The target was a phosphoesterase from Clostridia, with the sequence: MKIGVISDTHRMTRFIDKAIPYLKECDLIIHAGDNVIDSKYIHKMTEVGMMAVRGNCDFEDIEDELEFDIEGKNIFLCHGDKYGVKYNLYQLEKKAREVNADIVVFGHTHTPLVKEKDNILYLNPGSISIPRGVDYRSFIILDINDGKVSINEIRV

The starting design was a 76-residue minibinder: MEVVEGRDPNERPLLTWRRRIRGRNVTIIVGRIERSPDFSDYIVALDVDGVKRRFKLDTGKEAGMFAYFLTEYLFQ

In silico complex, binder last:
Amino acid sequence: MKIGVISDTHRMTRFIDKAIPYLKECDLIIHAGDNVIDSKYIHKMTEVGMMAVRGNCDFEDIEDELEFDIEGKNIFLCHGDKYGVKYNLYQLEKKAREVNADIVVFGHTHTPLVKEKDNILYLNPGSISIPRGVDYRSFIILDINDGKVSINEIRV
Amino acid sequence: MEVVEGRDPNERPLLTWRRRIRGRNVTIIVGRIERSPDFSDYIVALDVDGVKRRFKLDTGKEAGMFAYFLTEYLFQ
């Protein structure tokens, strides 16, 4: 299963458009918030199903976190602001253990991250719109197949 | 899209999603049935408070899109 992972798009469709050719090849797209409205735009442009959570700049009446399973991998999706991810990952790591996550997807920092700790994979796609701490715009293409996880960080 | 009955014994769950929506317990499972190396059937299984529906789709993309529609249009 091929999954697009994007976050912190901040309603900047001209930058989101750079991701569309990659995202339209996916089976599912995950949006980690800021802004949920961008998931509607991405769905319209790709015709691919979306999972999204509310970020700190969102006002939609949807969940601010989700748990779901893809091909035997338990995924925890949140924006990350609730867990103070701009300071450190301790609270997010605690939550990941509580929910028995295999993969954690978060945003908020606008800084890409791929980190494995204690057999939990932490993914932040960065921002395609307003990157911070790096000189590139980014998102992730995630592949989960037969329990194998492959991560492709896309820089645009 | 086809409404189908019964679970295929070779059906493998690809996506399992459990939510509480408007006072209902909703479970969505996207399943894959590999028929050959080049062909699979896809199932969206919907359970709303124990009332089950099953839909057969031709591709993983269509199954993902239908699961998305179920969460965005019917229950939110």
């Amino acid at each position: 299963m091929k999954i697009g992972v994007i976050s912190d798009t901040h309603r900047m469709t001209r930058f989101i458009d750079k991701a569309i050719p990659y995202l339209k090849e996916c089976d599912l797209i995950i949006h980690a918030g800021d802004n949920v409205i961008d998931s509607k735009y991405i769905h319209k442009m790709t015709e691919v199903g979306m999972m999204a959570v509310r970020g700190n700049c969102d006002f939609e009446d949807i969940e601010d976190e989700l748990e779901f399973d893809i091909e035997g991998k338990n995924i925890f999706l949140c924006h990350g602001d609730k867990y103070g991810v701009k300071y450190n990952l301790y609270q997010l790591e605690k939550k990941a253990r509580e929910v028995n996550a295999d993969i954690v997807v978060f945003g908020h920092t606008h800084t890409p991250l791929v980190k494995e700790k204690d057999n939990i994979l932490y993914l932040n796609p960065g921002s395609i719109s307003i990157p911070r701490g790096v000189d590139y715009r980014s998102f992730i293409i995630l592949d989960i197949n037969d329990g194998k996880v492959s991560i492709n960080e896309i820089r645009v | 899209m086809e409404v189908v009955e019964g679970r295929d014994p070779n059906e493998r769950p690809l996506l399992t999603w459990r939510r509480r929506i408007r006072g209902r317990n909703v479970t969505i499972i996207v399943g894959r049935i590999e028929r050959s190396p080049d062909f699979s059937d896809y199932i969206v299984a919907l359970d709303v408070d124990g009332v089950k529906r099953r839909f057969k789709l031709d591709t993983g993309k269509e199954a993902g899109m239908f699961a998305y529609f179920l969460t965005e249009y019917l229950f939110q």

All structures and binding outcomes described here were predicted by computation, not measured.

The first variant was Thr16Lys, in the binder's first strand. The starting design could not be placed reliably on the target, so Thr16 had no known partners. Predicted binding stayed about the same. The placement remained uncertain, and threonine was retained.

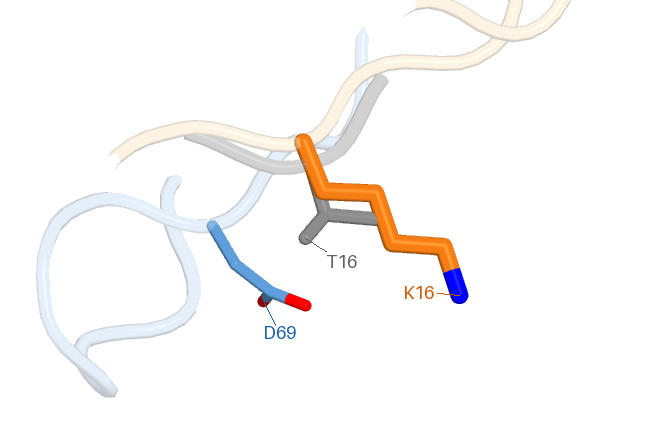
Thr16Lys with target Asp69, showing the old side chain in gray, the new one in orange and the target residue in blue. These views use one predicted model apiece and draw its polar contacts as dashes; a bond that most other predictions lack is treated as absent in the text.

Gly60Leu changed a position in the binder's first helix, likewise without assignable contacts. It was predicted to strengthen binding greatly, and this variant became the working design. The binder now had a defined position, with Leu60 against target Met1 and Asp27. Leucine probably supplied a packing surface that glycine lacks, and may also have steadied the helix.

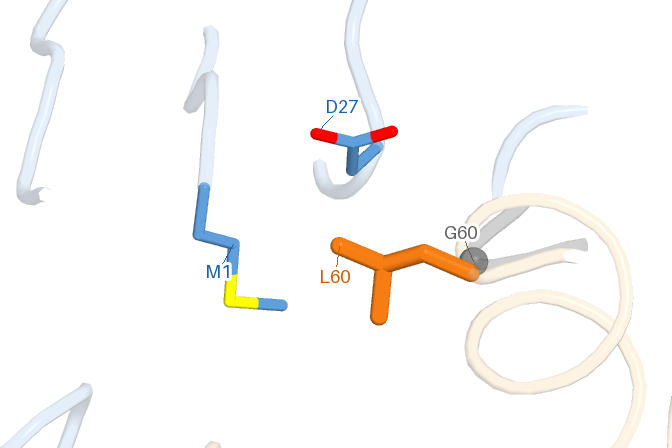
Gly60Leu with target Met1 and Asp27.

Leu14Asp/Leu60Phe replaced that leucine along with strand residue Leu14, which lay against target Glu71 and shared a backbone hydrogen bond with it. The pair was predicted to bind worse and was dropped. The binder's placement became uncertain again. Aspartate might have repelled Glu71, but this variant could not separate the two substitutions.

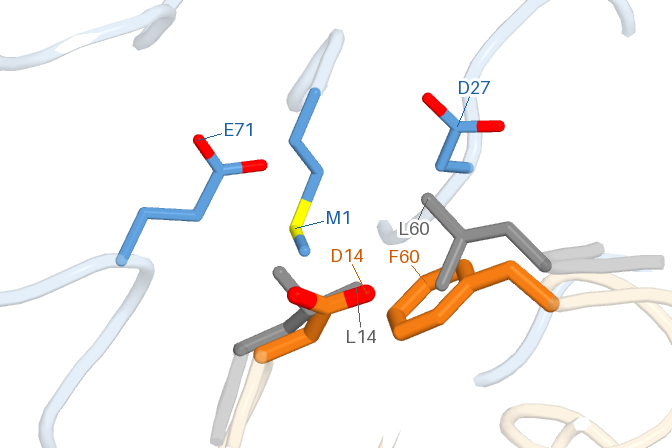
Leu14Asp/Leu60Phe with target Met1, Asp27 and Glu71.

Leu60Phe alone altered the side chain touching target Met1 and Asp27. It was computed to be unfavorable, so Leu60 stayed. Phenylalanine by itself was enough to unsettle the placement, suggesting that this site suited a branched aliphatic group better than a larger, rigid ring.

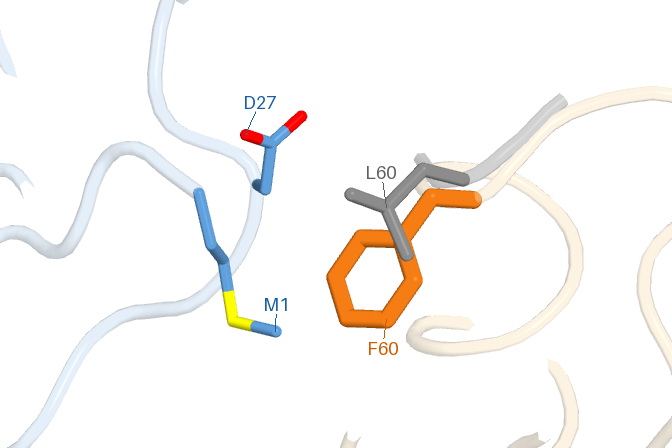
Leu60Phe beside target Met1 and Asp27.

In the strand, Arg19Gln replaced an arginine that formed a salt bridge with target Glu63. The substitution made little difference to predicted binding and was not kept. Gln19 rested against target Glu63 and Leu66, so either the charge pair contributed little or this packing compensated for it.

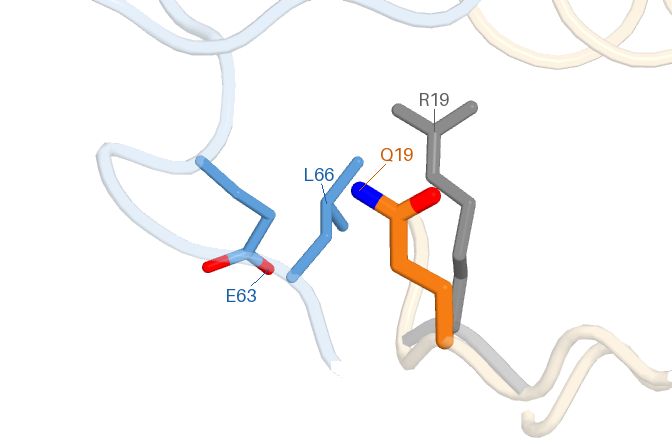
Arg19Gln with target Glu63 and Leu66.

Met65Glu/Phe75Arg changed two helix residues. Met65 had touched target His43 and Glu47, while Phe75 had no consistent partner. This variant was predicted to bind far better and became the working design. Glu65 hydrogen-bonded to His43 and still touched Glu47, and Arg75 lay against target Ile62 while forming a salt bridge with Glu63. Binder Lys61 also gained contact with target Val48. Arginine's long, positively charged side chain plausibly suited the acidic loop, although neither substitution was tested alone.

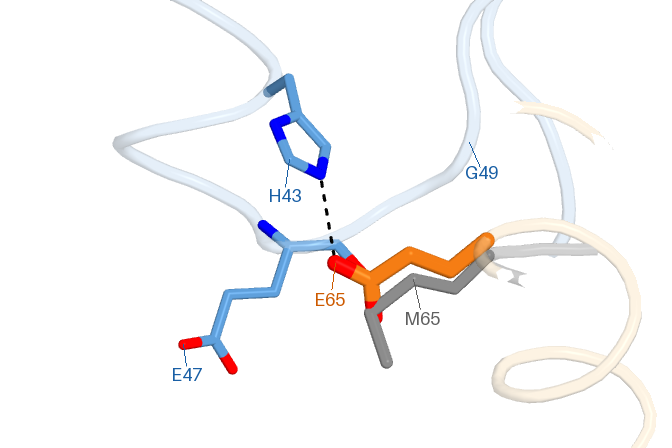
Met65Glu with target His43, Glu47 and Gly49.

Lys61Thr shortened a helix residue that touched target Val48 and hydrogen-bonded to the backbone of target Lys24 and Thr46. It was predicted to weaken binding, and lysine stayed. Thr61 only grazed target Cys26, Asp27, Glu47 and Val48, apparently lacking the reach to make those hydrogen bonds.

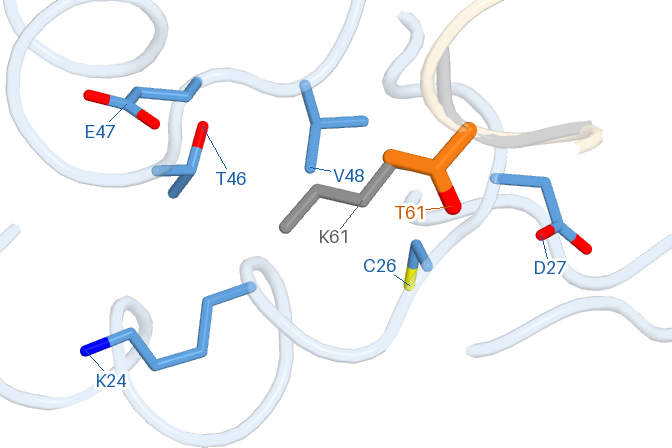
Lys61Thr with target Lys24, Cys26, Asp27, Thr46, Glu47 and Val48.

Next came Leu15Met/Arg75Tyr. Strand residue Leu15 had sat against target Phe68 and Ile70, and Arg75 had engaged target Ile62 and Glu63. The combination was computed to be unfavorable and was set aside. Met15 kept only Ile70, while Tyr75 kept Ile62 but exchanged the salt bridge for a hydrogen bond to Glu63. Lost hydrophobic contact, lost charge pairing or both could have been responsible.

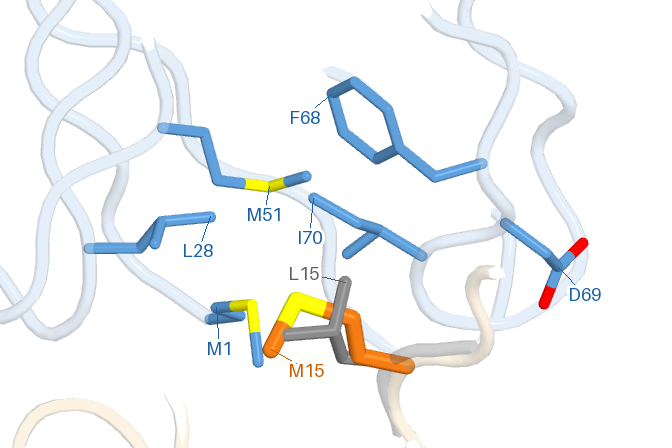
Leu15Met with target Met1, Leu28, Met51, Phe68, Asp69 and Ile70.

Phe69Leu replaced a helix residue with no persistent target contact. The variant was predicted to bind better and became the working design. Leu69 only brushed target His43, but binder Glu65 now also nestled against that histidine. The smaller side chain may have let the helix settle, though the contacts offered only a partial explanation.

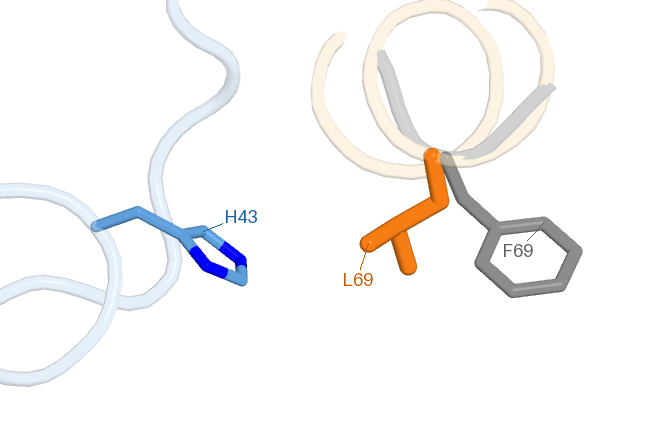
Phe69Leu beside target His43.

Back in the strand, Trp17Ser removed a large ring system that leaned on target Met51. This was predicted to strengthen binding, and serine was carried forward. Ser17 made only glancing contact with target Met51 and Phe68, so new contacts did not explain the gain. Perhaps tryptophan had crowded the interface.

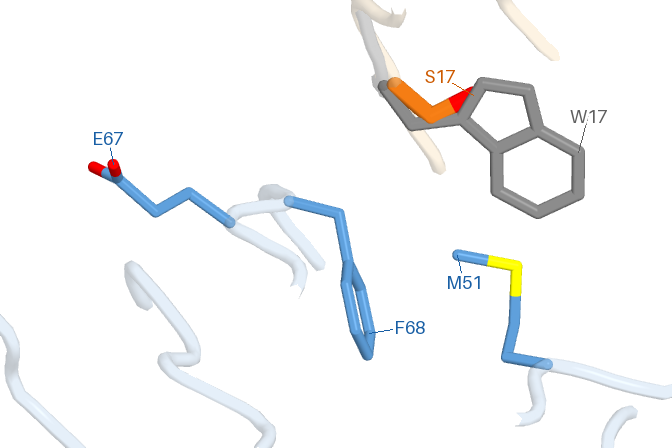
Trp17Ser with target Met51, Glu67 and Phe68.

Leu14Lys/Arg19Phe changed the leucine paired with target Glu71 and the arginine that, by now, touched target Met51 and Leu66 besides bridging to Glu63. The pair was computed to be roughly neutral and was not adopted. Lys14 preserved the packing and backbone hydrogen bond and added a salt bridge to Glu71. Phe19 kept Met51 and Leu66 but lost the bridge to Glu63. The effects may have cancelled, or both may have been small.

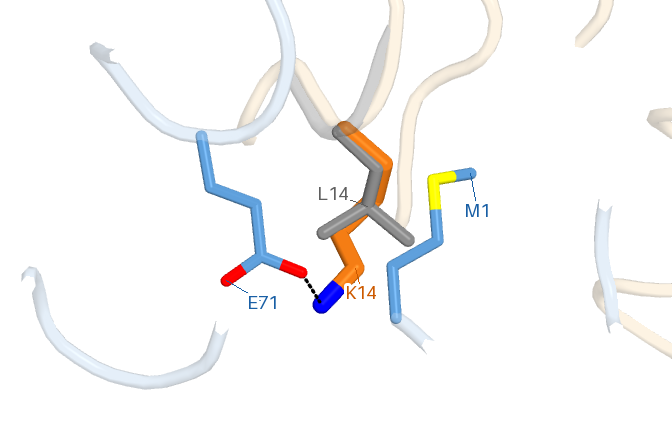
Leu14Lys with target Met1 and Glu71.

Ser17Val/Glu65Arg replaced the serine skimming target Met51 and Phe68, and the glutamate engaging target His43 and Glu47. Predicted binding hardly moved, and the working design stood. Val17 made fuller contact with Met51 and Phe68, while Arg65 touched His43 and Glu47 without the hydrogen bond. Binder Arg19 also gained packing against target Glu63. Unless valine masked a loss, position 65 did not seem to need a negative charge.

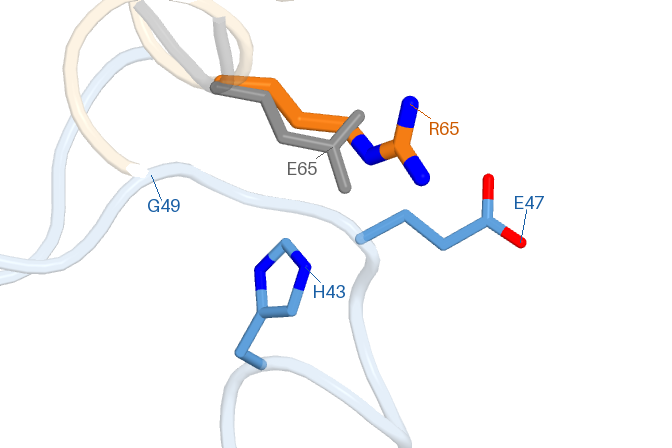
Glu65Arg with target His43, Glu47 and Gly49.

Tyr68Arg exchanged a helix tyrosine that lay across target His43, Gly49 and Met50. The variant was predicted to bind far worse and was discarded. Arg68 touched His43 and Gly49 and added a hydrogen bond to His43, but it lost Met50, and binder Glu65 lost contact with target Glu47. The new bond apparently could not replace the ring's broad packing surface.

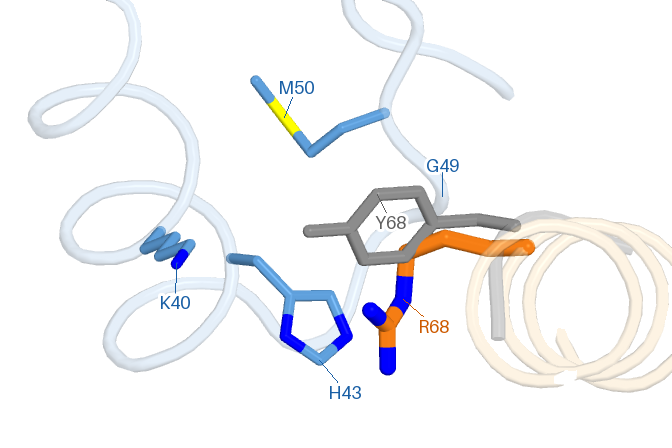
Tyr68Arg with target Lys40, His43, Gly49 and Met50.

Arg19Ile/Tyr68Ile replaced the same tyrosine together with the arginine contacting target Met51, Leu66 and Glu63. It was computed to be strongly unfavorable, and neither substitution was kept. Ile19 scarcely reached Glu63 and Leu66. Ile68 held target Gly49 and Met50 but lost His43, and binder Glu65 again parted from target Glu47. Because position 19 had tolerated other residues, losing the tyrosine was the likelier cause, though it was not isolated here.

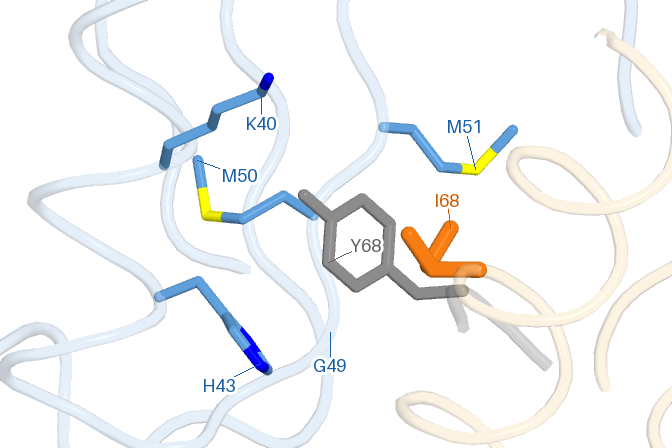
Tyr68Ile with target Lys40, His43, Gly49, Met50 and Met51.

Tyr68Leu put an aliphatic side chain in place of the ring spanning target His43, Gly49 and Met50. It was predicted to weaken binding sharply, so tyrosine remained. Leu68 kept His43 and Gly49 but missed Met50, and the contact between binder Glu65 and target Glu47 disappeared. Hydrophobicity alone seemed insufficient, since no replacement covered the whole patch as tyrosine had.

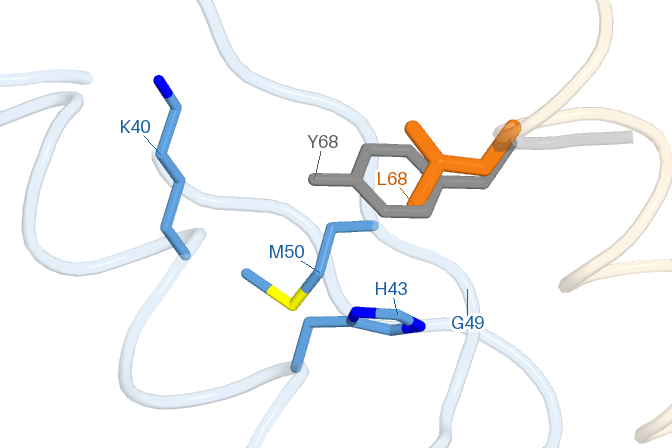
Tyr68Leu with target Lys40, His43, Gly49 and Met50.

Glu65Ala trimmed the glutamate that touched target His43 and Glu47 and hydrogen-bonded to the histidine. The variant was predicted to bind about equally well, and glutamate stayed. Ala65 made only faint contact with target His43, Glu47 and Gly49, implying that glutamate's interactions added little. The earlier gain from Met65Glu/Phe75Arg may therefore have come from position 75, or from removing methionine.

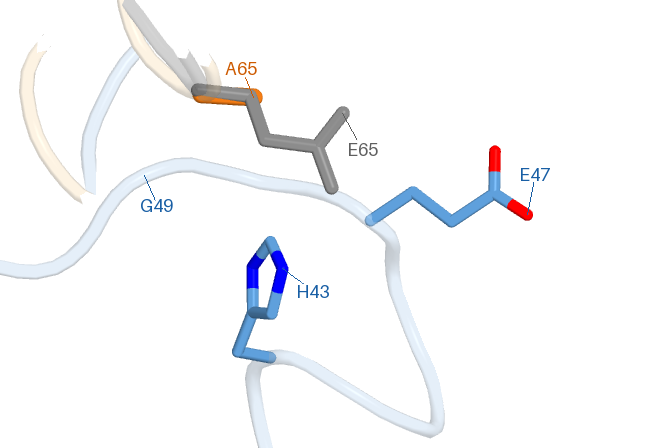
Glu65Ala with target His43, Glu47 and Gly49.

The best design overall carried Trp17Ser/Gly60Leu/Met65Glu/Phe69Leu/Phe75Arg. It had a confidently modelled interface and was predicted to bind far better than the start. Its sequence was: MEVVEGRDPNERPLLTSRRRIRGRNVTIIVGRIERSPDFSDYIVALDVDGVKRRFKLDTLKEAGEFAYLLTEYLRQ

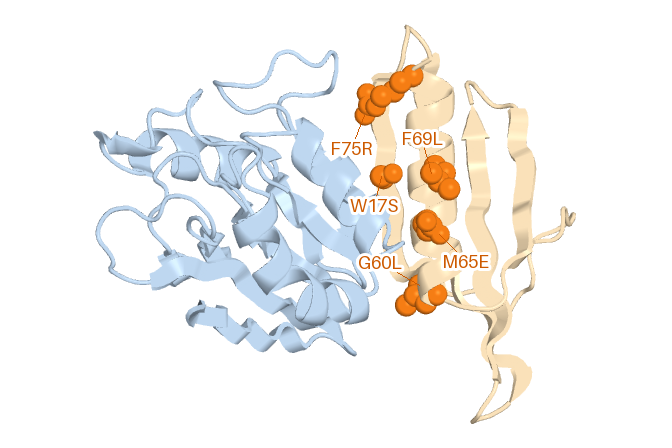
The final complex, with the target in pale blue, the binder in pale orange and side chains that differ from the start as orange spheres.

Against this target, the predictions favored a binder that used a strand and a helix together. Binder Leu14 and Thr16 made backbone hydrogen bonds with target Glu71 and Asp69, respectively, while Leu15 met target Phe68. The clearest side-chain preferences lay along the binder's helix: leucine at 60 against target Met1 and Asp27, a long hydrogen-bond donor such as lysine at 61 to reach the target backbone, and tyrosine at 68 across target His43, Gly49 and Met50. Arginine at 75, beside target Ile62 and Glu63, also appeared favored, although that evidence came only from paired substitutions.

The predictions argued against glycine or phenylalanine at binder position 60, a short side chain at 61, and giving up the ring at 68. At 17 and 69, they favored smaller residues over bulky aromatics. Positions 19 and 65 were more forgiving, and each could lose its salt bridge or hydrogen bond with little change in predicted binding.